Substitutions in a minibinder against a HicB-like antitoxin protein

The target was the HicB-like antitoxin of toxin-antitoxin system domain-containing protein from Enterocloster bolteae.

Target sequence: MTFTYPAVFTPHKNDKGYHVTFPDLQCCEADGPDLEDAVEHAREAAYNWLYLEIEEKTFEFPPQTHMEDIRLEEGEFLKHIMVTVKLLPDND

Starting binder: SEEKVREVRRLLYRMANARSDDEFERLAREAFRLMAEIAREDEEAYSELARLAIRVIELYFARR

Co-folded model of the target and the binder:
Amino acid sequence: MTFTYPAVFTPHKNDKGYHVTFPDLQCCEADGPDLEDAVEHAREAAYNWLYLEIEEKTFEFPPQTHMEDIRLEEGEFLKHIMVTVKLLPDND
Amino acid sequence: SEEKVREVRRLLYRMANARSDDEFERLAREAFRLMAEIAREDEEAYSELARLAIRVIELYFARR
């Protein structure tokens, strides 16, 4: 299954990298030394977050926040991050 | 506190995303130090974090 969540990209202060946070995925963060790596690292971080959270008994996929509802600081921007997660239960 | 629990969760997710065993171990040491403080304050929160930590460790080493 493929899931899409908005991610906030915050430029590093002292280099051309970015820090990435997900408004809908609590405590999911990524960091990259440039945009390409930050996007890749964000995709991996979101995948691992979902993988770890899916095993919780009460897990529900977070709703996707609309981009217009996300407040950005100066220099920040949004990208949709798409991840594909297998939803097959163990030993089906 | 909620802030401390949130910080531990961030550290645990960073452990899952670690790009070297050295990074993984540094994050684990910090996370477990904070978890010891939480264990004295909130046993339920500690138990939830400990279960997450086990899953993170399993994930990290399964993918190496």

All structures and binding outcomes here were predicted by computer, not measured.

1. The first design made Y13→L + A16→G + L52→V in the binder. Y13 had rested against target C27, W49 and L52 and hydrogen-bonded to target E53. A16 had grazed target N48 and L52, and binder L52 had also met target L52. According to the prediction, this variant bound far worse than the start. It could not be placed reliably on the target, plausibly because leucine lacks tyrosine's ring and hydroxyl.

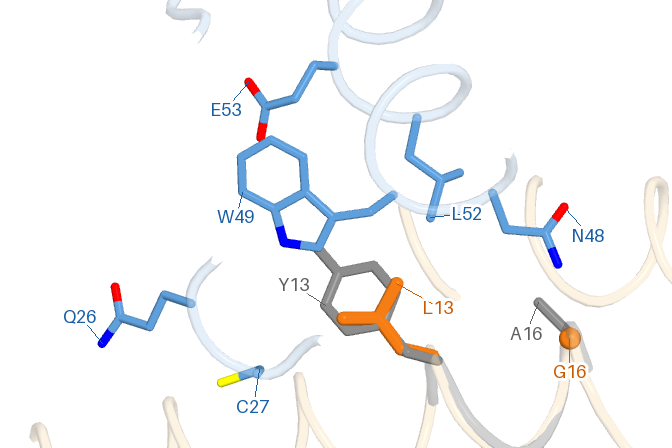
Y13→L and A16→G near target C27, N48, W49, L52 and E53, with old side chains gray, new ones orange and target residues blue. Each close-up shows one of several predicted models, with close polar atoms joined by dashes; a bond that most other predictions lack is treated as absent in the text.

2. R9→I + R10→V + R63→Q replaced arginines that had formed salt bridges to target E53 and E29 and a hydrogen bond to target Y47, respectively. Predicted binding was impaired relative to the start. I9 and V10 still touched target C27, Q63 hydrogen-bonded to target N48, and binder R51 paired with target E56. These contacts probably could not repay the lost charge pairs.

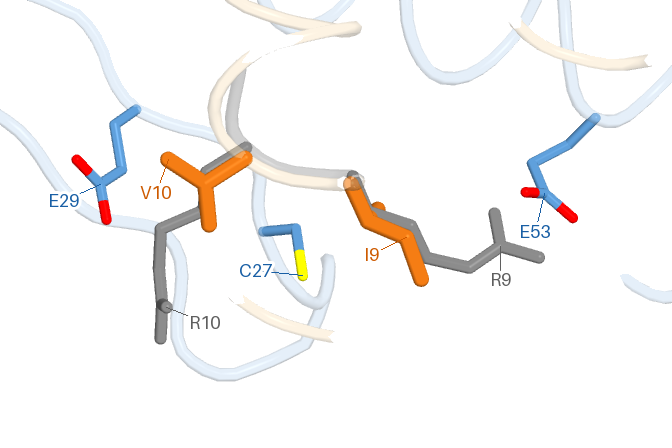
R9→I and R10→V beside target C27, E29 and E53.

3. In K4→L + R6→L + L59→F, K4 had lacked a steady partner, R6 had brushed target C27, and L59 had lain against target N48, Y51 and L52. The substitutions were expected to strengthen binding and were carried forward. L4 made no lasting contact, L6 settled against target Q26 and C27, and F59 kept leucine's neighbours. Closer nonpolar packing at position 6 or the broader ring at 59 may have helped.

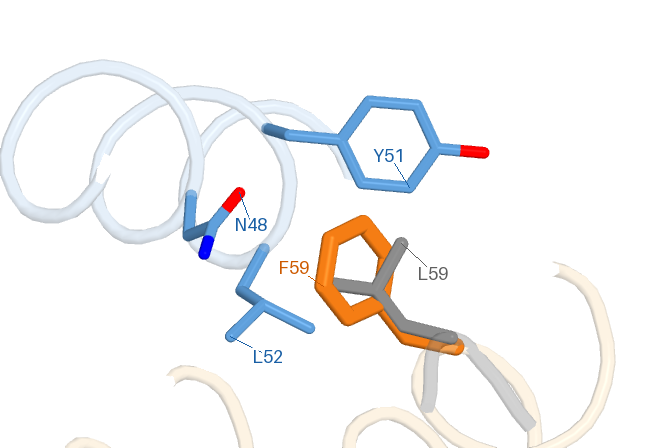
L59→F with target N48, Y51 and L52.

4. Next came N17→S + I38→V + E58→R. Only N17 had engaged the target, touching its A45 and hydrogen-bonding to its N48. The variant was predicted to bind about as well as the best design so far and was not kept. S17 left target A45 but held the hydrogen bond, perhaps the more useful contact, while binder R10 leaned on target E29.

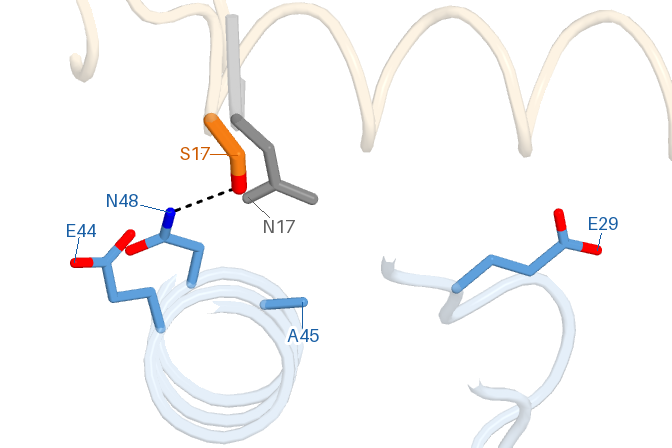
N17→S near target E29, E44, A45 and N48.

5. R33→S + E58→R + R64→Q changed binder residues with no stable hold on the target. Computed binding improved, and this became the best design so far. The new side chains found no steady partners either, so the contacts did not explain the gain.

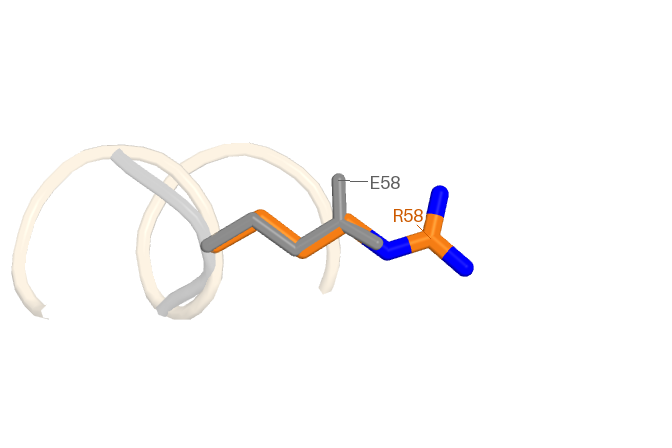
E58→R, with no target residue near enough to draw.

6. R9→H + Y13→V + L52→R altered R9 and Y13, both bonded to target E53, and binder L52, which now only skimmed it. The expected effect was much weaker binding. H9 and V13 still touched target C27 but released target E53, which paired with R52 instead. Binder R14 gained a salt bridge to target E29, while binder R19 lost target H41 and E44, suggesting that the binder had shifted.

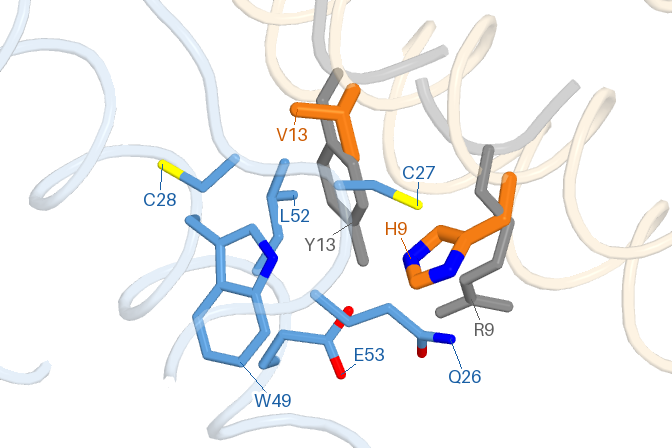
R9→H and Y13→V among target Q26, C27, W49 and E53.

7. Before L6→G + R9→Q + R19→E, L6 had covered target Q26 and C27, R9 had paired with target E53, and R19, in a loop, had held target H41 and E44. The prediction put binding far below that of the best design so far. No dependable arrangement emerged. Likely causes were lost packing, lost salt bridges and repulsion between E19 and target E44.

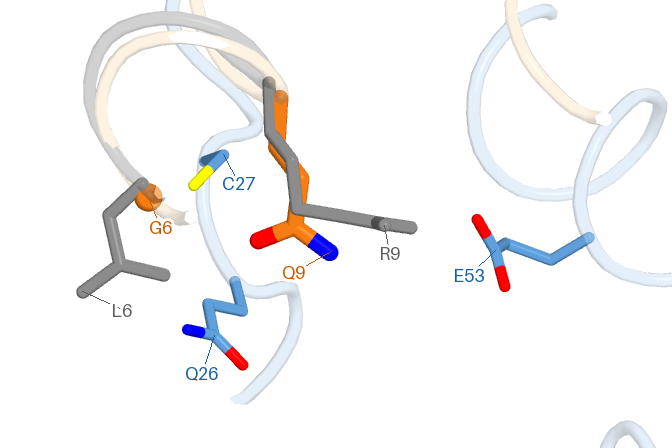
L6→G and R9→Q beside target Q26, C27 and E53.

8. L6→A + Y13→E + R55→M changed both the first helix, where L6 and Y13 met target C27, and the third. There R55 had formed salt bridges with target E55 and E56 and a hydrogen bond to the backbone of target L52. Modelled binding was severely impaired, and the binder's position was uncertain. Adding a negative charge while removing a positive one probably suited this acidic surface poorly.

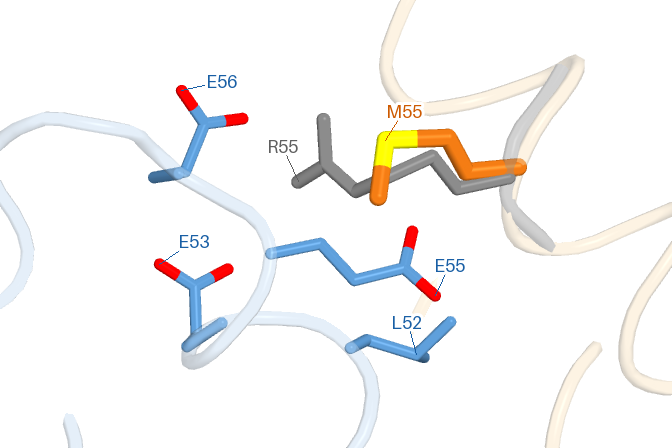
R55→M laid onto the earlier design's pose, with target L52, E53, E55 and E56.

9. In R19→M + L52→I + F59→W, R19 had bonded to target H41 and E44, binder L52 had grazed target E53, and F59 had covered target N48, Y51 and L52. The set was expected to weaken binding greatly. W59 added contact with target Y47 and a hydrogen bond to target N48, and I52 brushed target E56, but M19 merely rested on target H41. Losing the loop's polar bonds may have outweighed tryptophan's reach.

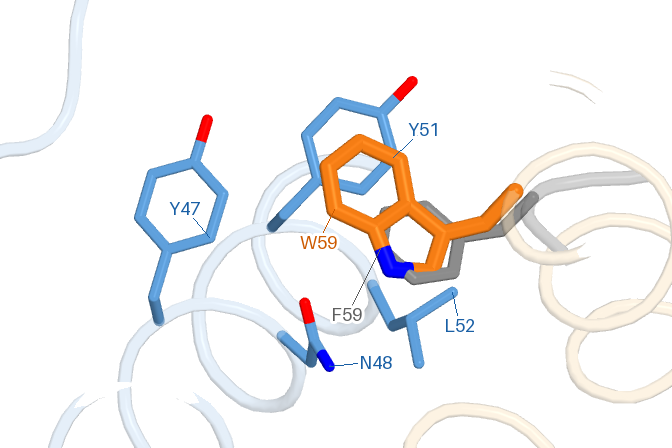
F59→W with target Y47, N48, Y51 and L52.

10. R10→K + L52→M + R55→Y replaced side chains lying against target C27, near target E53, and paired with target E55 and E56, respectively. According to the prediction, the variant bound far worse than the best design so far. K10 kept its contact and M52 reached target E56, but Y55 made only glancing contact, and binder R9 sat near the like-charged target K57. The loss of R55's salt bridges was a likely cause.

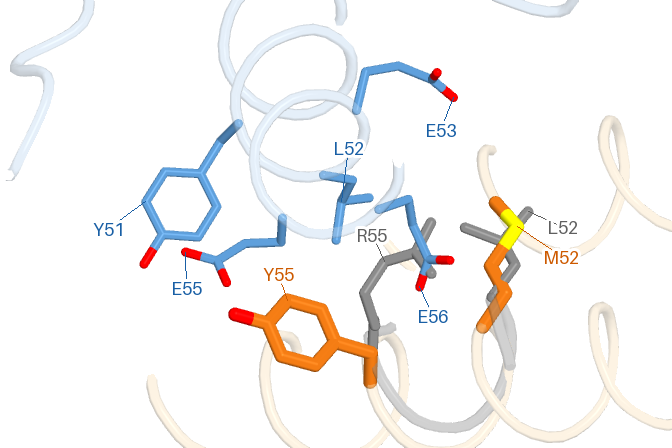
L52→M and R55→Y near target L52, E53, E55 and E56.

11. L6→K + R10→D + R19→K exchanged two neighbours of target C27 and the partner of target H41 and E44. Predicted binding was badly impaired, with no trustworthy placement of the binder. Lysine may have packed less well than L6, and D10 may have repelled target E29.

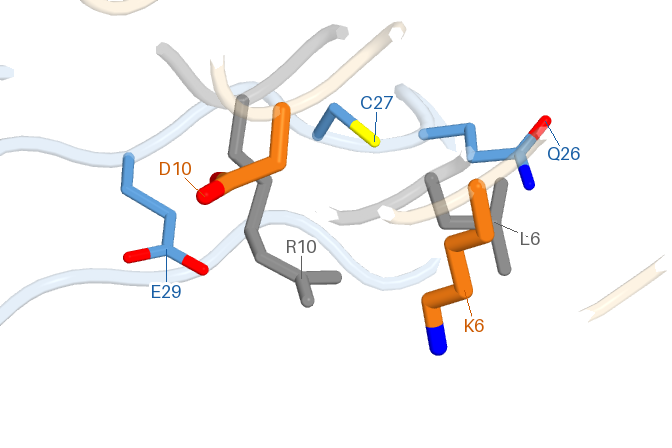
L6→K and R10→D beside target Q26, C27 and E29.

12. L52→K + R55→Q + F59→A altered the binder's third helix, where it had faced the target from N48 to E56. The calculation suggested weaker binding. K52 formed salt bridges with target E53 and E56, but Q55 hardly reached the target, A59 retained only target Y51, and binder L6 lost its contacts. The new charge pairs apparently could not offset those losses.

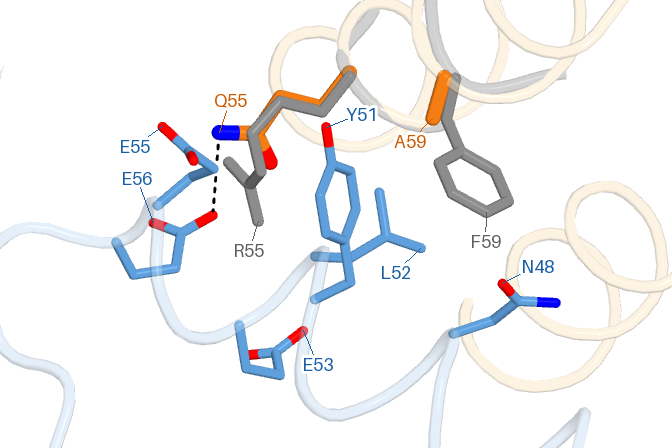
R55→Q and F59→A with target N48, Y51, L52, E55 and E56.

13. In N17→D + R55→K + F59→M, N17 had met target A45 and N48, R55 had paired with target E55 and E56, and F59 had covered target N48, Y51 and L52. The variant was predicted to bind worse than the best design so far. D17 and M59 preserved their partners, and the backbone of binder A16 hydrogen-bonded to target N48. K55 kept target E56 but lost target E55, perhaps because lysine spans neighbouring carboxylates less easily than arginine.

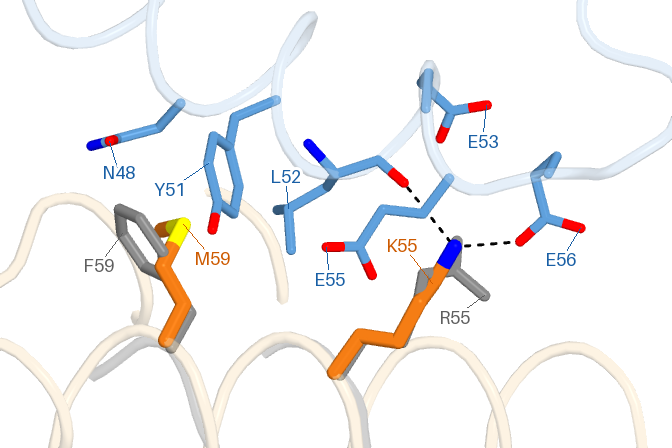
R55→K and F59→M near target N48, Y51, L52, E55 and E56.

14. Y13→F + A16→F + V56→D changed binder residues around target L52, with Y13 also hydrogen-bonding to target E53. Computed binding fell sharply, and no reliable complex was found. F13 lacked the hydroxyl, F16 may have crowded the interface, and D56 put a charge where valine had met leucine. Any of these could have been responsible.

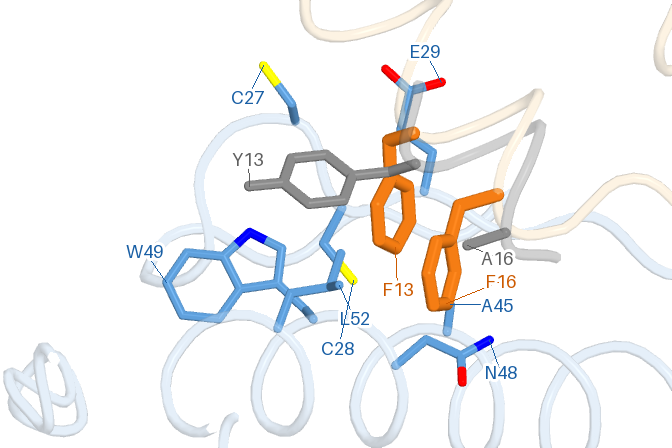
Y13→F and A16→F among target C27, A45, N48, W49 and L52.

15. R10→E + Y13→R + R55→T replaced residues touching target C27, target W49 and L52, and target E55 and E56, respectively. Binding was expected to weaken greatly, and the binder found no convincing position. Plausibly, E10 repelled target E29, R13 fitted the nonpolar patch poorly, and T55 could not replace the salt bridges.

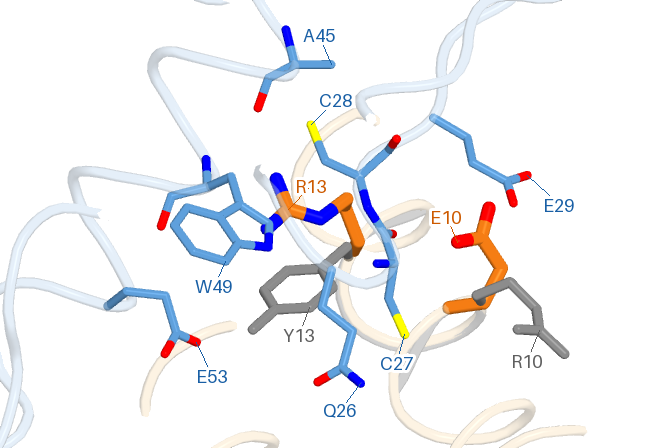
R10→E and Y13→R laid onto the earlier design's pose, with target C27, E29, W49 and E53.

16. E2→N + A39→R + Y60→W changed one residue in each binder helix, none in lasting contact with the target. According to the prediction, the variant bound better than the best design so far, which it replaced. The new residues also lacked steady partners, but binder R55 gained a salt bridge to target E53, so the benefit may have been indirect.

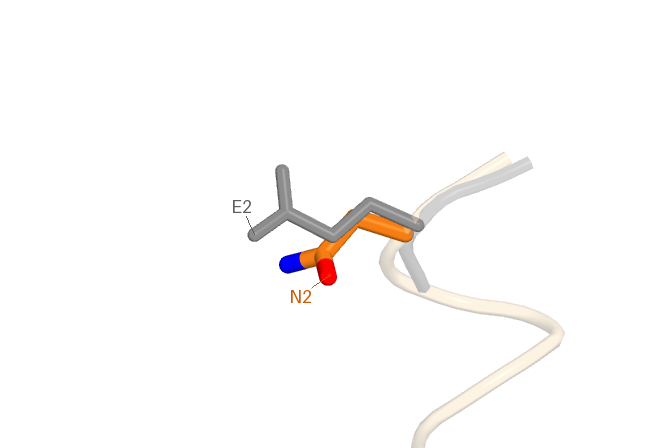
E2→N, with no target residue close enough to show.

17. In N17→S + R29→G + F61→Y, only N17 had steadily touched the target, at its A45 and N48. Predicted binding was impaired. S17 again kept the hydrogen bond and lost target A45. Since design 4 had tolerated that serine, another substitution may have contributed, such as glycine loosening the second helix.

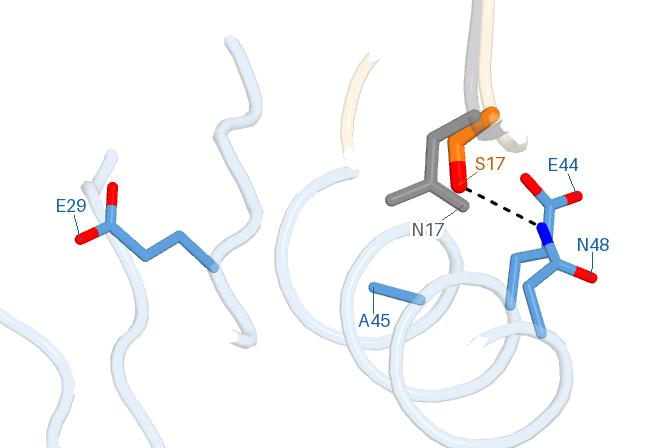
N17→S with target E29, E44, A45 and N48.

Design 16 was the best overall and was predicted to bind far better than the start. It combined K4→L + R6→L + L59→F, R33→S + E58→R + R64→Q, and E2→N + A39→R + Y60→W.

Final binder: SNELVLEVRRLLYRMANARSDDEFERLAREAFSLMAEIRREDEEAYSELARLAIRVIRFWFARQ

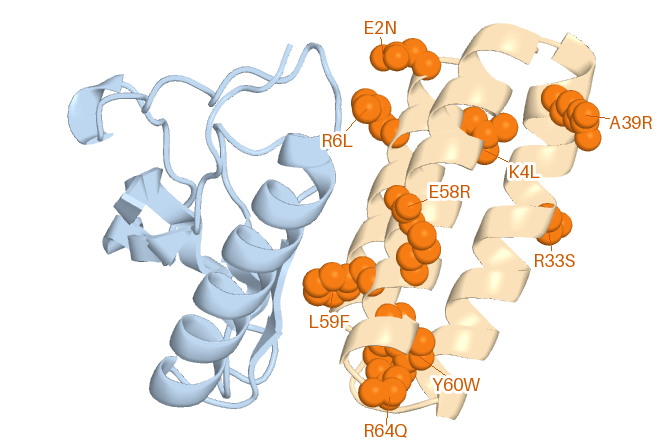
The final complex, with the target pale blue, the binder pale orange and side chains that differ from the start as orange spheres.

On the binder's first helix, the predictions favored leucine at 6 against target Q26 and C27, and arginines at 9 and 10 beside target E53 and E29. They also favored tyrosine at 13, packing on target C27, W49 and L52 while bonding to target E53, and asparagine at 17 for target A45 and N48. On the third helix, they favored nonpolar V56 and aromatic F59 around target L52, with R55 reaching target E53 and E56. Binder R58 paired with target E55 in the final complex. R19 was not among the final contacts, yet every design replacing it fared far worse.

Because substitutions came in groups, the preference at any single position remained an inference. Taken together, the predictions favored a nonpolar centre edged with arginines, and disfavored replacing Y13 or R55, shrinking L6 or F59, or placing acidic residues on the binding face.